Our starting design is a nanobody against small nuclear ribonucleoprotein Sm D2 from Protostomia, and it sits across the target's strands and C-terminal loop. Every structure and outcome here is computed, so each verdict comes from a predicted interface and not from an experiment.

Here is the target: MSVQKPKSEMTSEELSKLEEEEFNTGPLSVLTQSVKNNTQVLINCRNNKKLLGRVKAFDRHFNLVLENVKEMWTEIPKSGKGQKKSKPVNKDRYISKMFLRGDSVILIIRNPLAGPNK

And here is the starting binder: QVQLQESGGGLVQAGGSLRLSCTTSGFTFGHFILSWFRQAPGEEREFVGAIWTIFDSTDYADSVEGRFTISRDNAKNTFYLQMNSLKTEDTAVYYCARVDLAELLLGASNPKVVWGQGTQVTVSS

Backbone model:
Amino acid sequence: MSVQKPKSEMTSEELSKLEEEEFNTGPLSVLTQSVKNNTQVLINCRNNKKLLGRVKAFDRHFNLVLENVKEMWTEIPKSGKGQKKSKPVNKDRYISKMFLRGDSVILIIRNPLAGPNK
Amino acid sequence: QVQLQESGGGLVQAGGSLRLSCTTSGFTFGHFILSWFRQAPGEEREFVGAIWTIFDSTDYADSVEGRFTISRDNAKNTFYLQMNSLKTEDTAVYYCARVDLAELLLGASNPKVVWGQGTQVTVSS
């Protein structure tokens, strides 16, 4: 018996269970697993920065609260007048807690071996 | 073709320490997630911890946080699991594993996982 009825016919409790199932099995399940297992995710952001940290909270729009974040990026140092640009240098900084807008997220990667799924 | 080999397992008393090594043979350039797992008889394989080589950032299961430390030595193509304050419940076969981060960044849904053969760790009371 797996026929799903229309949402307009569901009770408040039925809608709540459907939303929970979508968070556990849908595309947001990557974030659900990170929160449940307290495991790191790597996030590529639109500003060419990568974030490696733990998701403490999220919503359906991929807005994230992150903790214990290593923010990582690459810079090309400028030389003095008349010189070519130097080779890229990797930089990082620690951020204890941050909010990240979902529209800044390009890609979220969790360790595929961490947590309950392979 | 890449192969992983664990070493350093053995018998140790509770409260003791042990260091496991995982050595990679074959071609090893790039960035990886290097992980440790363990499996007790009759149980599912359990995540222990990982190191993300892209900035040497580590991640640990709650049950081992503060007691276990992962590090690596690129010159030897080896990464380590330092296990301190060992408990009898840490008794298991320990496996190392490797995932290519480039595959994950390109959006691969089924990344290739390379597993080691396992090494036995036994913690006696």

Numbering runs sequentially along each chain, without an antibody scheme. The binder's CDR2 lies on the strands, with W52 against target Q40, L42, L52 and N111. CDR3 covers target I109, P112 and L113, and framework residues F37 and W115 also meet that leucine. Each trial changes the best design so far, which we will call the incumbent.

We begin with F55A+D59S. Binder F55 rests on target M72 and N90, while D59 forms a salt bridge with target R54. The variant underperforms in silico and cannot be placed reliably. Losing the ring, the charge or both may be responsible.

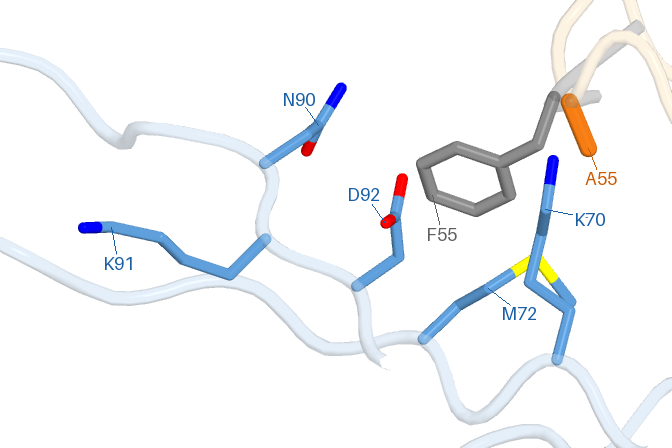
F55A is shown near target K70, M72 and N90, with the old side chain gray, the new one orange and target residues blue. These views use one predicted model apiece and draw its polar contacts as dashes; the description keeps to bonds found in a majority of the models.

Trial 2 is I33V+S35R+L105D+V113I. I33 touches target N111 and S35 hydrogen-bonds to it, while L105 and V113 meet target I109 and L113, respectively. This underperforms badly, with no dependable pose. Arginine may crowd the serine's site, and aspartate probably suits a nonpolar neighbor poorly.

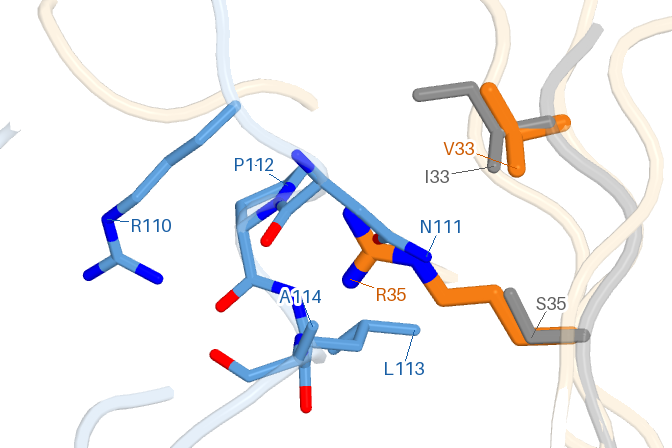
S35R and I33V appear beside target N111, P112 and L113.

Next comes W52Y+F55E, changing the tryptophan that hydrogen-bonds to target Q40 and the phenylalanine on target M72. It underperforms by a wide margin, and its position is uncertain. A smaller ring and an acid plausibly cover the strands' nonpolar surface less well.

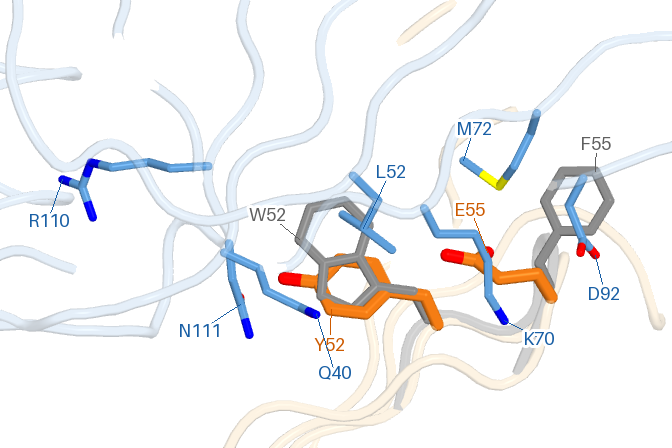
W52Y and F55E are drawn with target Q40, L52, K70 and M72.

In trial 4 we have A50V+D59A+L101Y+L105W. A50 grazes target N111, D59 pairs with target R54, and the leucines touch target L42 and I109. The design heavily underperforms, yielding no trustworthy contacts. Three larger side chains may not fit, and alanine cannot keep the salt bridge.

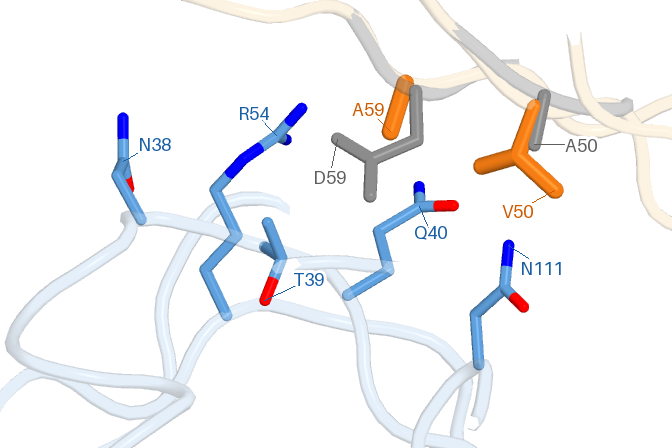
D59A and A50V are shown with target Q40, R54 and N111.

Trial 5, V99Y+V113A, changes two valines on target L113, the first also touching target P112. It underperforms in silico, and no clear pose emerges. Enlarging one and shrinking the other may spoil the fit around that leucine.

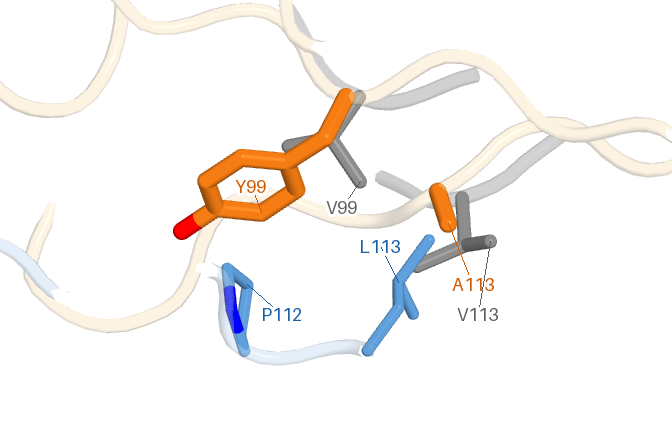
V99Y and V113A appear next to target P112 and L113.

What about F55W+V99L? The old residues meet target M72 and N90, and target P112 and L113, respectively. The pair underperforms severely, without a reliable placement. Both replacements stay hydrophobic, so size or shape may be the difficulty.

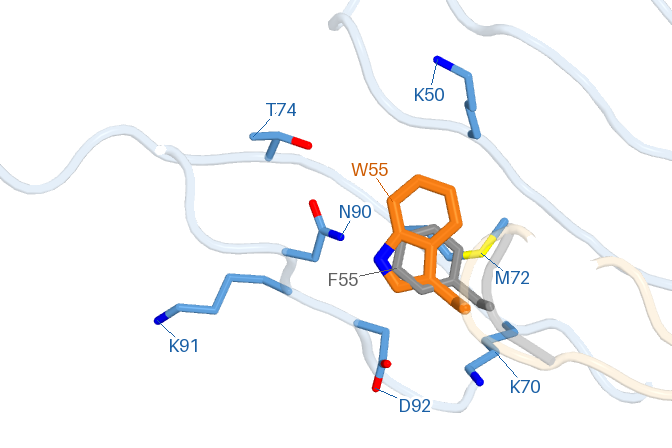
F55W is drawn near target K70, M72 and N90.

Trial 7 is S109P+N110R, at two CDR3 positions with no consistent target contact. It outperforms the incumbent in silico, and both changes carry forward. Neither new residue settles against the target. Elsewhere, I54 gains target L42 and F55 gains packing against target L52 and K70, while two CDR2 hydrogen bonds and L101's contact disappear. The contacts do not clearly explain the gain, though proline might stiffen the loop.

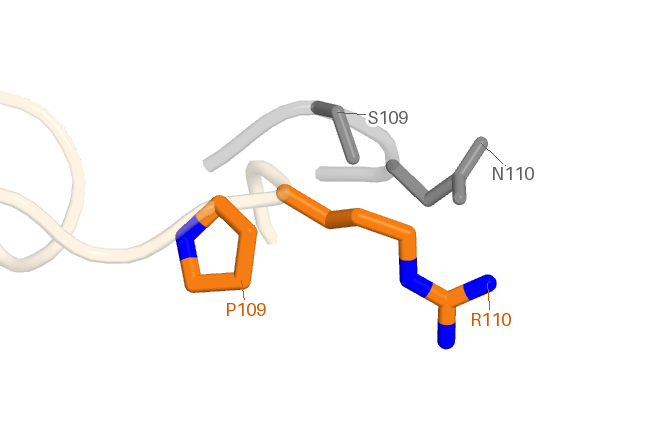
S109P and N110R are shown with no target residue close enough to draw.

Now consider A50N+L105M, where the alanine scarcely reaches target N111 and the leucine lies on target I109. This design outperforms the incumbent and replaces it. N50 hydrogen-bonds to target N111, and M105 spans target L107 and I109. S35 switches its hydrogen bond from target N111 to the backbone of target L113, a residue that binder F47 now touches too. A polar partner and a longer, flexible side chain could each contribute.

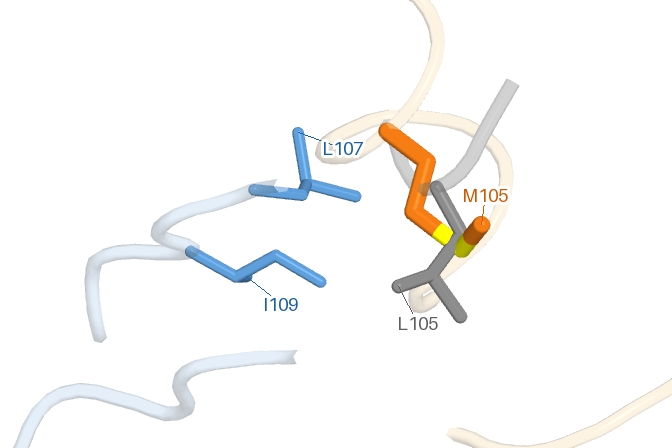
L105M appears alongside target L107 and I109.

Trial 9 combines W52M+F55Q+S57W+L104Y. In the incumbent, W52 and F55 cover the strands, S57 hydrogen-bonds to target K70, and L104 touches target I109 and P112. The variant greatly underperforms. It adopts a different pose, with M52 and W57 on target K70, Q55 bonded to target D92, and Y104 bonded to target N44. These contacts apparently cannot make up for the original arrangement.

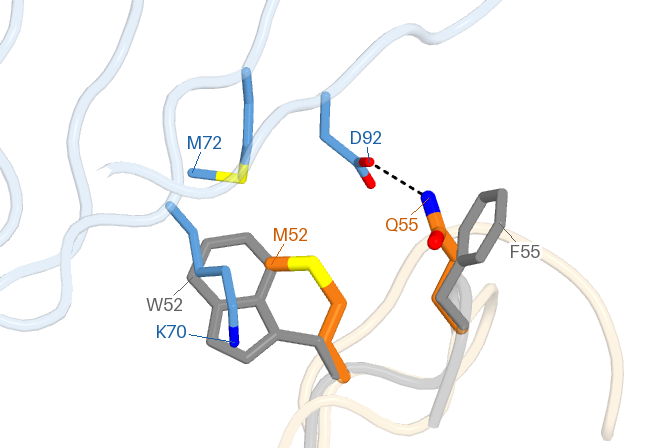
W52M and F55Q are drawn with target K70, M72 and D92.

Then we have I54L+S57R+D59E+M105G. I54 touches target K50, S57 bonds to target K70, D59 pairs with target R54 and K118, and M105 covers target L107 and I109. In silico this underperforms sharply, leaving the pose unresolved. Glycine removes nonpolar packing, and arginine may be unwelcome beside a target lysine.

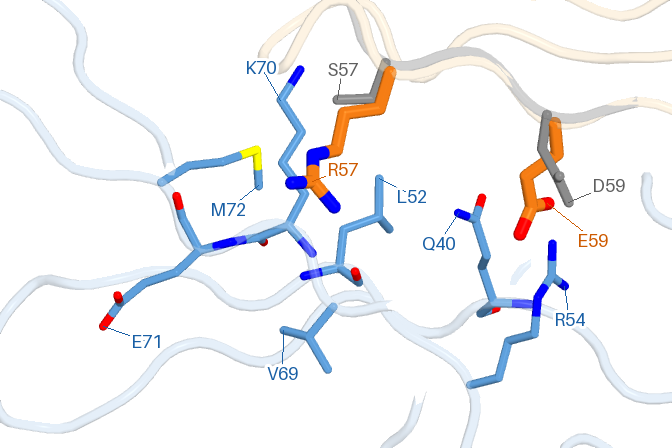
D59E and S57R are shown near target Q40, R54 and K70.

Trial 11 is N50A+M105L+A108V+V113I. N50 bonds to target N111, M105 meets target L107 and I109, A108 has no regular partner, and V113 touches target L113. The combination underperforms. V108 remains unengaged and I113 keeps its neighbor, but the bond to target N111, the contact with target L107 and S35's bond to the target backbone all vanish. Undoing trial 8 is the likely cost.

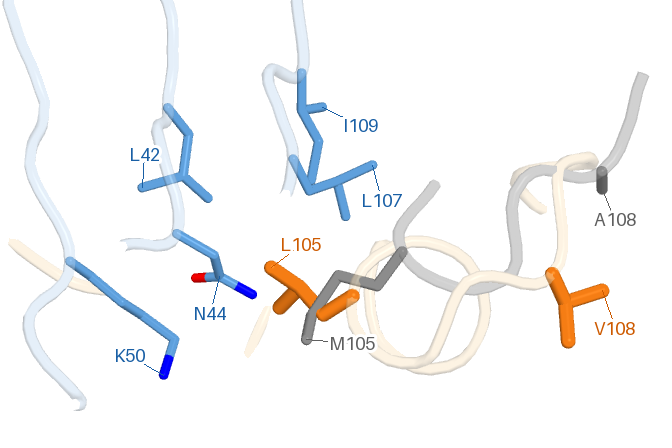
M105L and A108V appear with target L42, L107 and I109.

With W52L+S57Q, we change the residues that hydrogen-bond to target Q40 and K70, respectively. The result underperforms by a long way, and no pose can be trusted. Leucine lacks tryptophan's broad face and hydrogen-bond donor, though glutamine may share the blame.

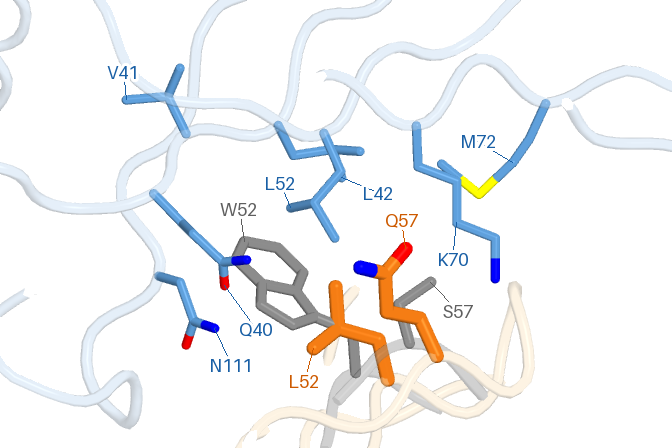
W52L and S57Q are drawn among target Q40, L42, L52 and K70.

Trial 13 is I54E+R98W. I54 leans on target K50, while R98 only brushes target L113. The variant underperforms in silico, even though E54 forms a salt bridge with that lysine. W98 still makes little contact. Perhaps the charge pair does not repay the cost of shedding water, or perhaps R98 supports CDR3's shape.

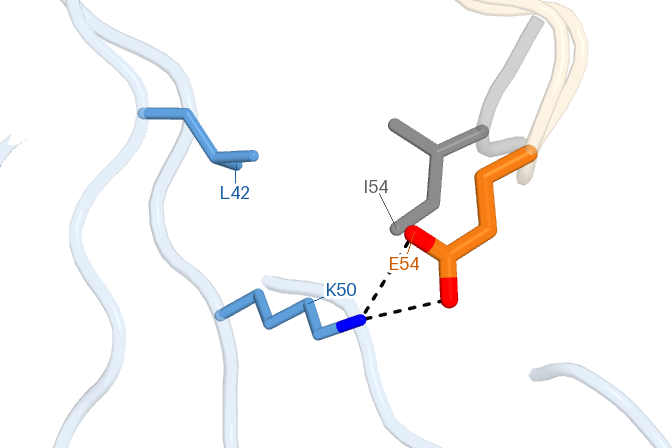
I54E is shown beside target L42 and K50.

Next is S35N+F55R+V99K+V113P. S35, V99 and V113 surround target L113, and F55 rests on target M72, W73 and N90. This underperforms drastically, with no convincing placement. Two positive charges at largely nonpolar sites are plausible causes, as is proline's constraint on the backbone.

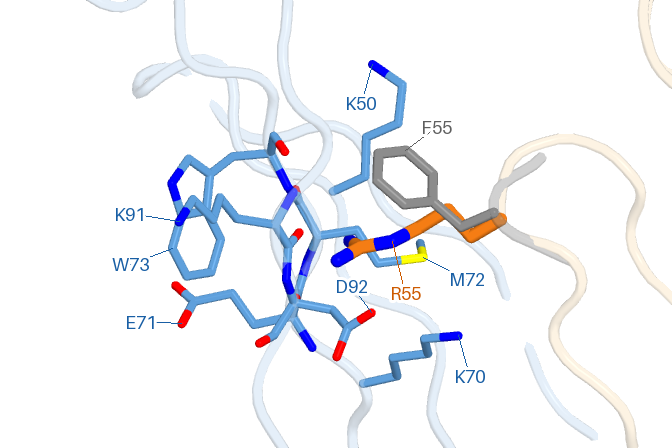
F55R appears near target K70, M72 and W73.

Trial 15 brings H31D+N50T+F55M+L106R. H31 and L106 have no lasting target contact, N50 bonds to target N111, and F55 lies against target M72, W73 and N90. The design outperforms the incumbent in silico, so all four changes stay. T50 keeps the hydrogen bond, M55 fits against target K50, L52, K70 and M72, and S57 shifts its bond to target Q40. D31 and R106 find no consistent partner. Flexible methionine may follow this surface better than a ring does, but its effect is not isolated.

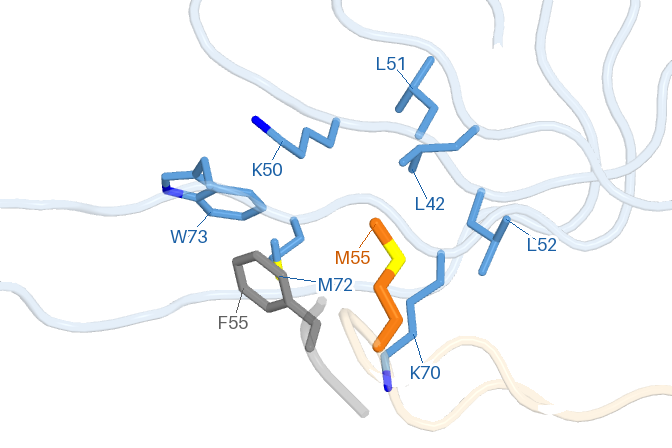
F55M is drawn with target K50, L52, K70 and M72.

Take I33V+S57T, where I33 touches target N111 and S57 bonds to target Q40. It roughly ties in silico, and the incumbent stays. V33 reaches target N111 and L113, while T57 trades the hydrogen bond for contact with target L52. Binder T58 gains a backbone hydrogen bond to target Q40, which may compensate.

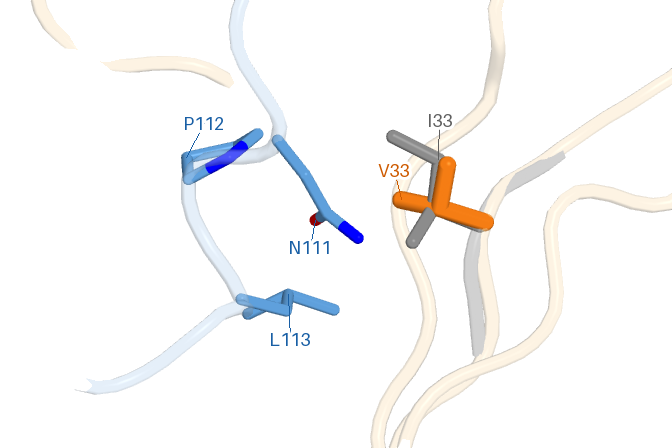
I33V is shown beside target N111, P112 and L113.

Trial 17, S35V+S57V, replaces serines that bond to target L113's backbone and target Q40, respectively. It underperforms steeply. V35 touches target L113 and V57 touches target L52 and K70, but neither side chain can hydrogen-bond. Since threonine is tolerated at 57, suspicion leans toward position 35, although threonine retains a hydroxyl that valine lacks.

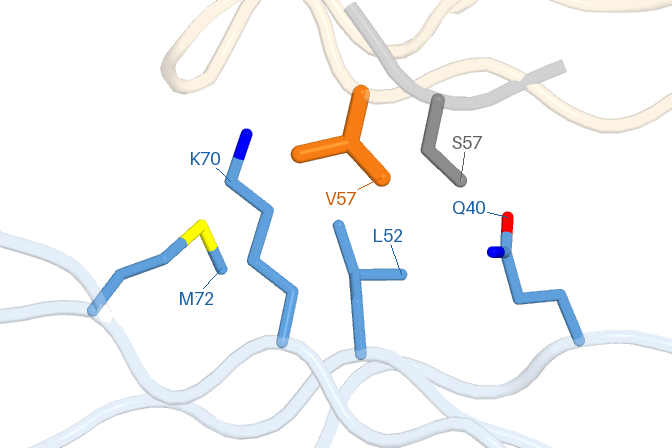
S57V appears with target Q40, L52 and K70.

Trial 18 is T50A+M55F. T50 bonds to target N111, and M55 contacts target K50, L52, K70 and M72. The variant strongly underperforms in silico. A50 hardly reaches its neighbor, F55 returns to target M72 and N90, and S35 swings from target L113 back to target N111. As in trial 11, alanine at 50 accompanies less contact with that leucine, suggesting that binder positions 50 and 35 work together.

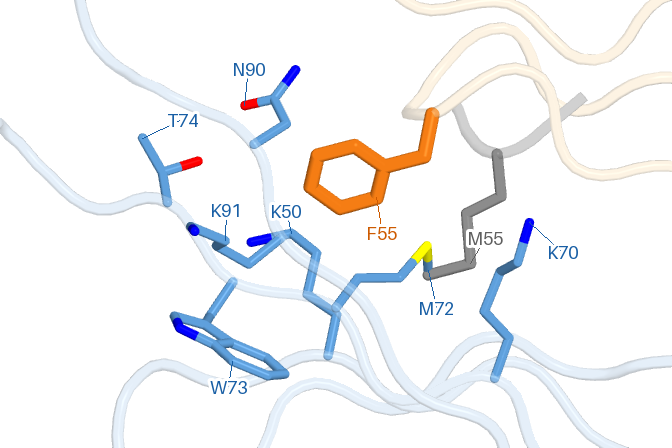
M55F is drawn near target K50, K70, M72 and N90.

The best design overall is therefore the one from trial 15, carrying H31D+A50T+F55M+L105M+L106R+S109P+N110R. It far outperforms the start in silico, and its interface is predicted with confidence.

Here is its sequence: QVQLQESGGGLVQAGGSLRLSCTTSGFTFGDFILSWFRQAPGEEREFVGTIWTIMDSTDYADSVEGRFTISRDNAKNTFYLQMNSLKTEDTAVYYCARVDLAELMRGAPRPKVVWGQGTQVTVSS

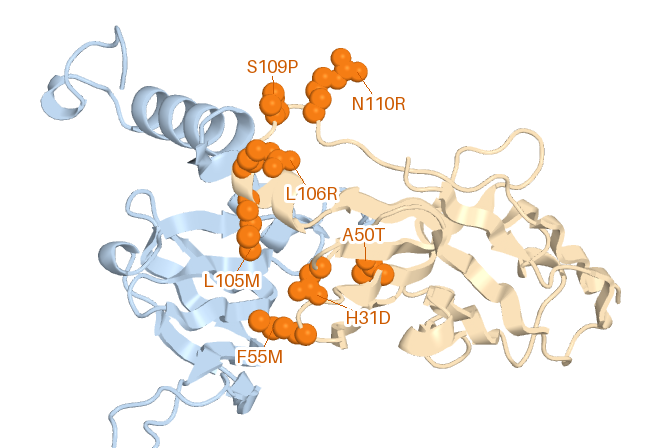
The whole final complex has the target in pale blue and the binder in pale orange, with side chains that differ from the start as orange spheres.

So what does this target want? Along its strands, the predictions favor a binder with tryptophan at 52, nonpolar isoleucine at 54, flexible methionine at 55, a small hydroxyl side chain at 57, and aspartate at 59 facing target R54. Nearby, they favor leucine at 104 and methionine at 105, together covering target L107, I109 and P112.

At the target's C-terminal loop, they favor threonine or asparagine at binder position 50 to bond with target N111, and serine at 35 to bond with the backbone of target L113. Binder F37, F47, V99 and V113 give that leucine a nonpolar surround. Proline at 109 with arginine at 110 is also favored, for reasons the contacts leave open.

The predictions argue against putting charge into nonpolar contacts, enlarging binder residues 35 or 99, replacing W52, or stripping away the small hydrogen-bonding groups. Every trial changes several residues at once, so each of these preferences is an inference about predicted binding.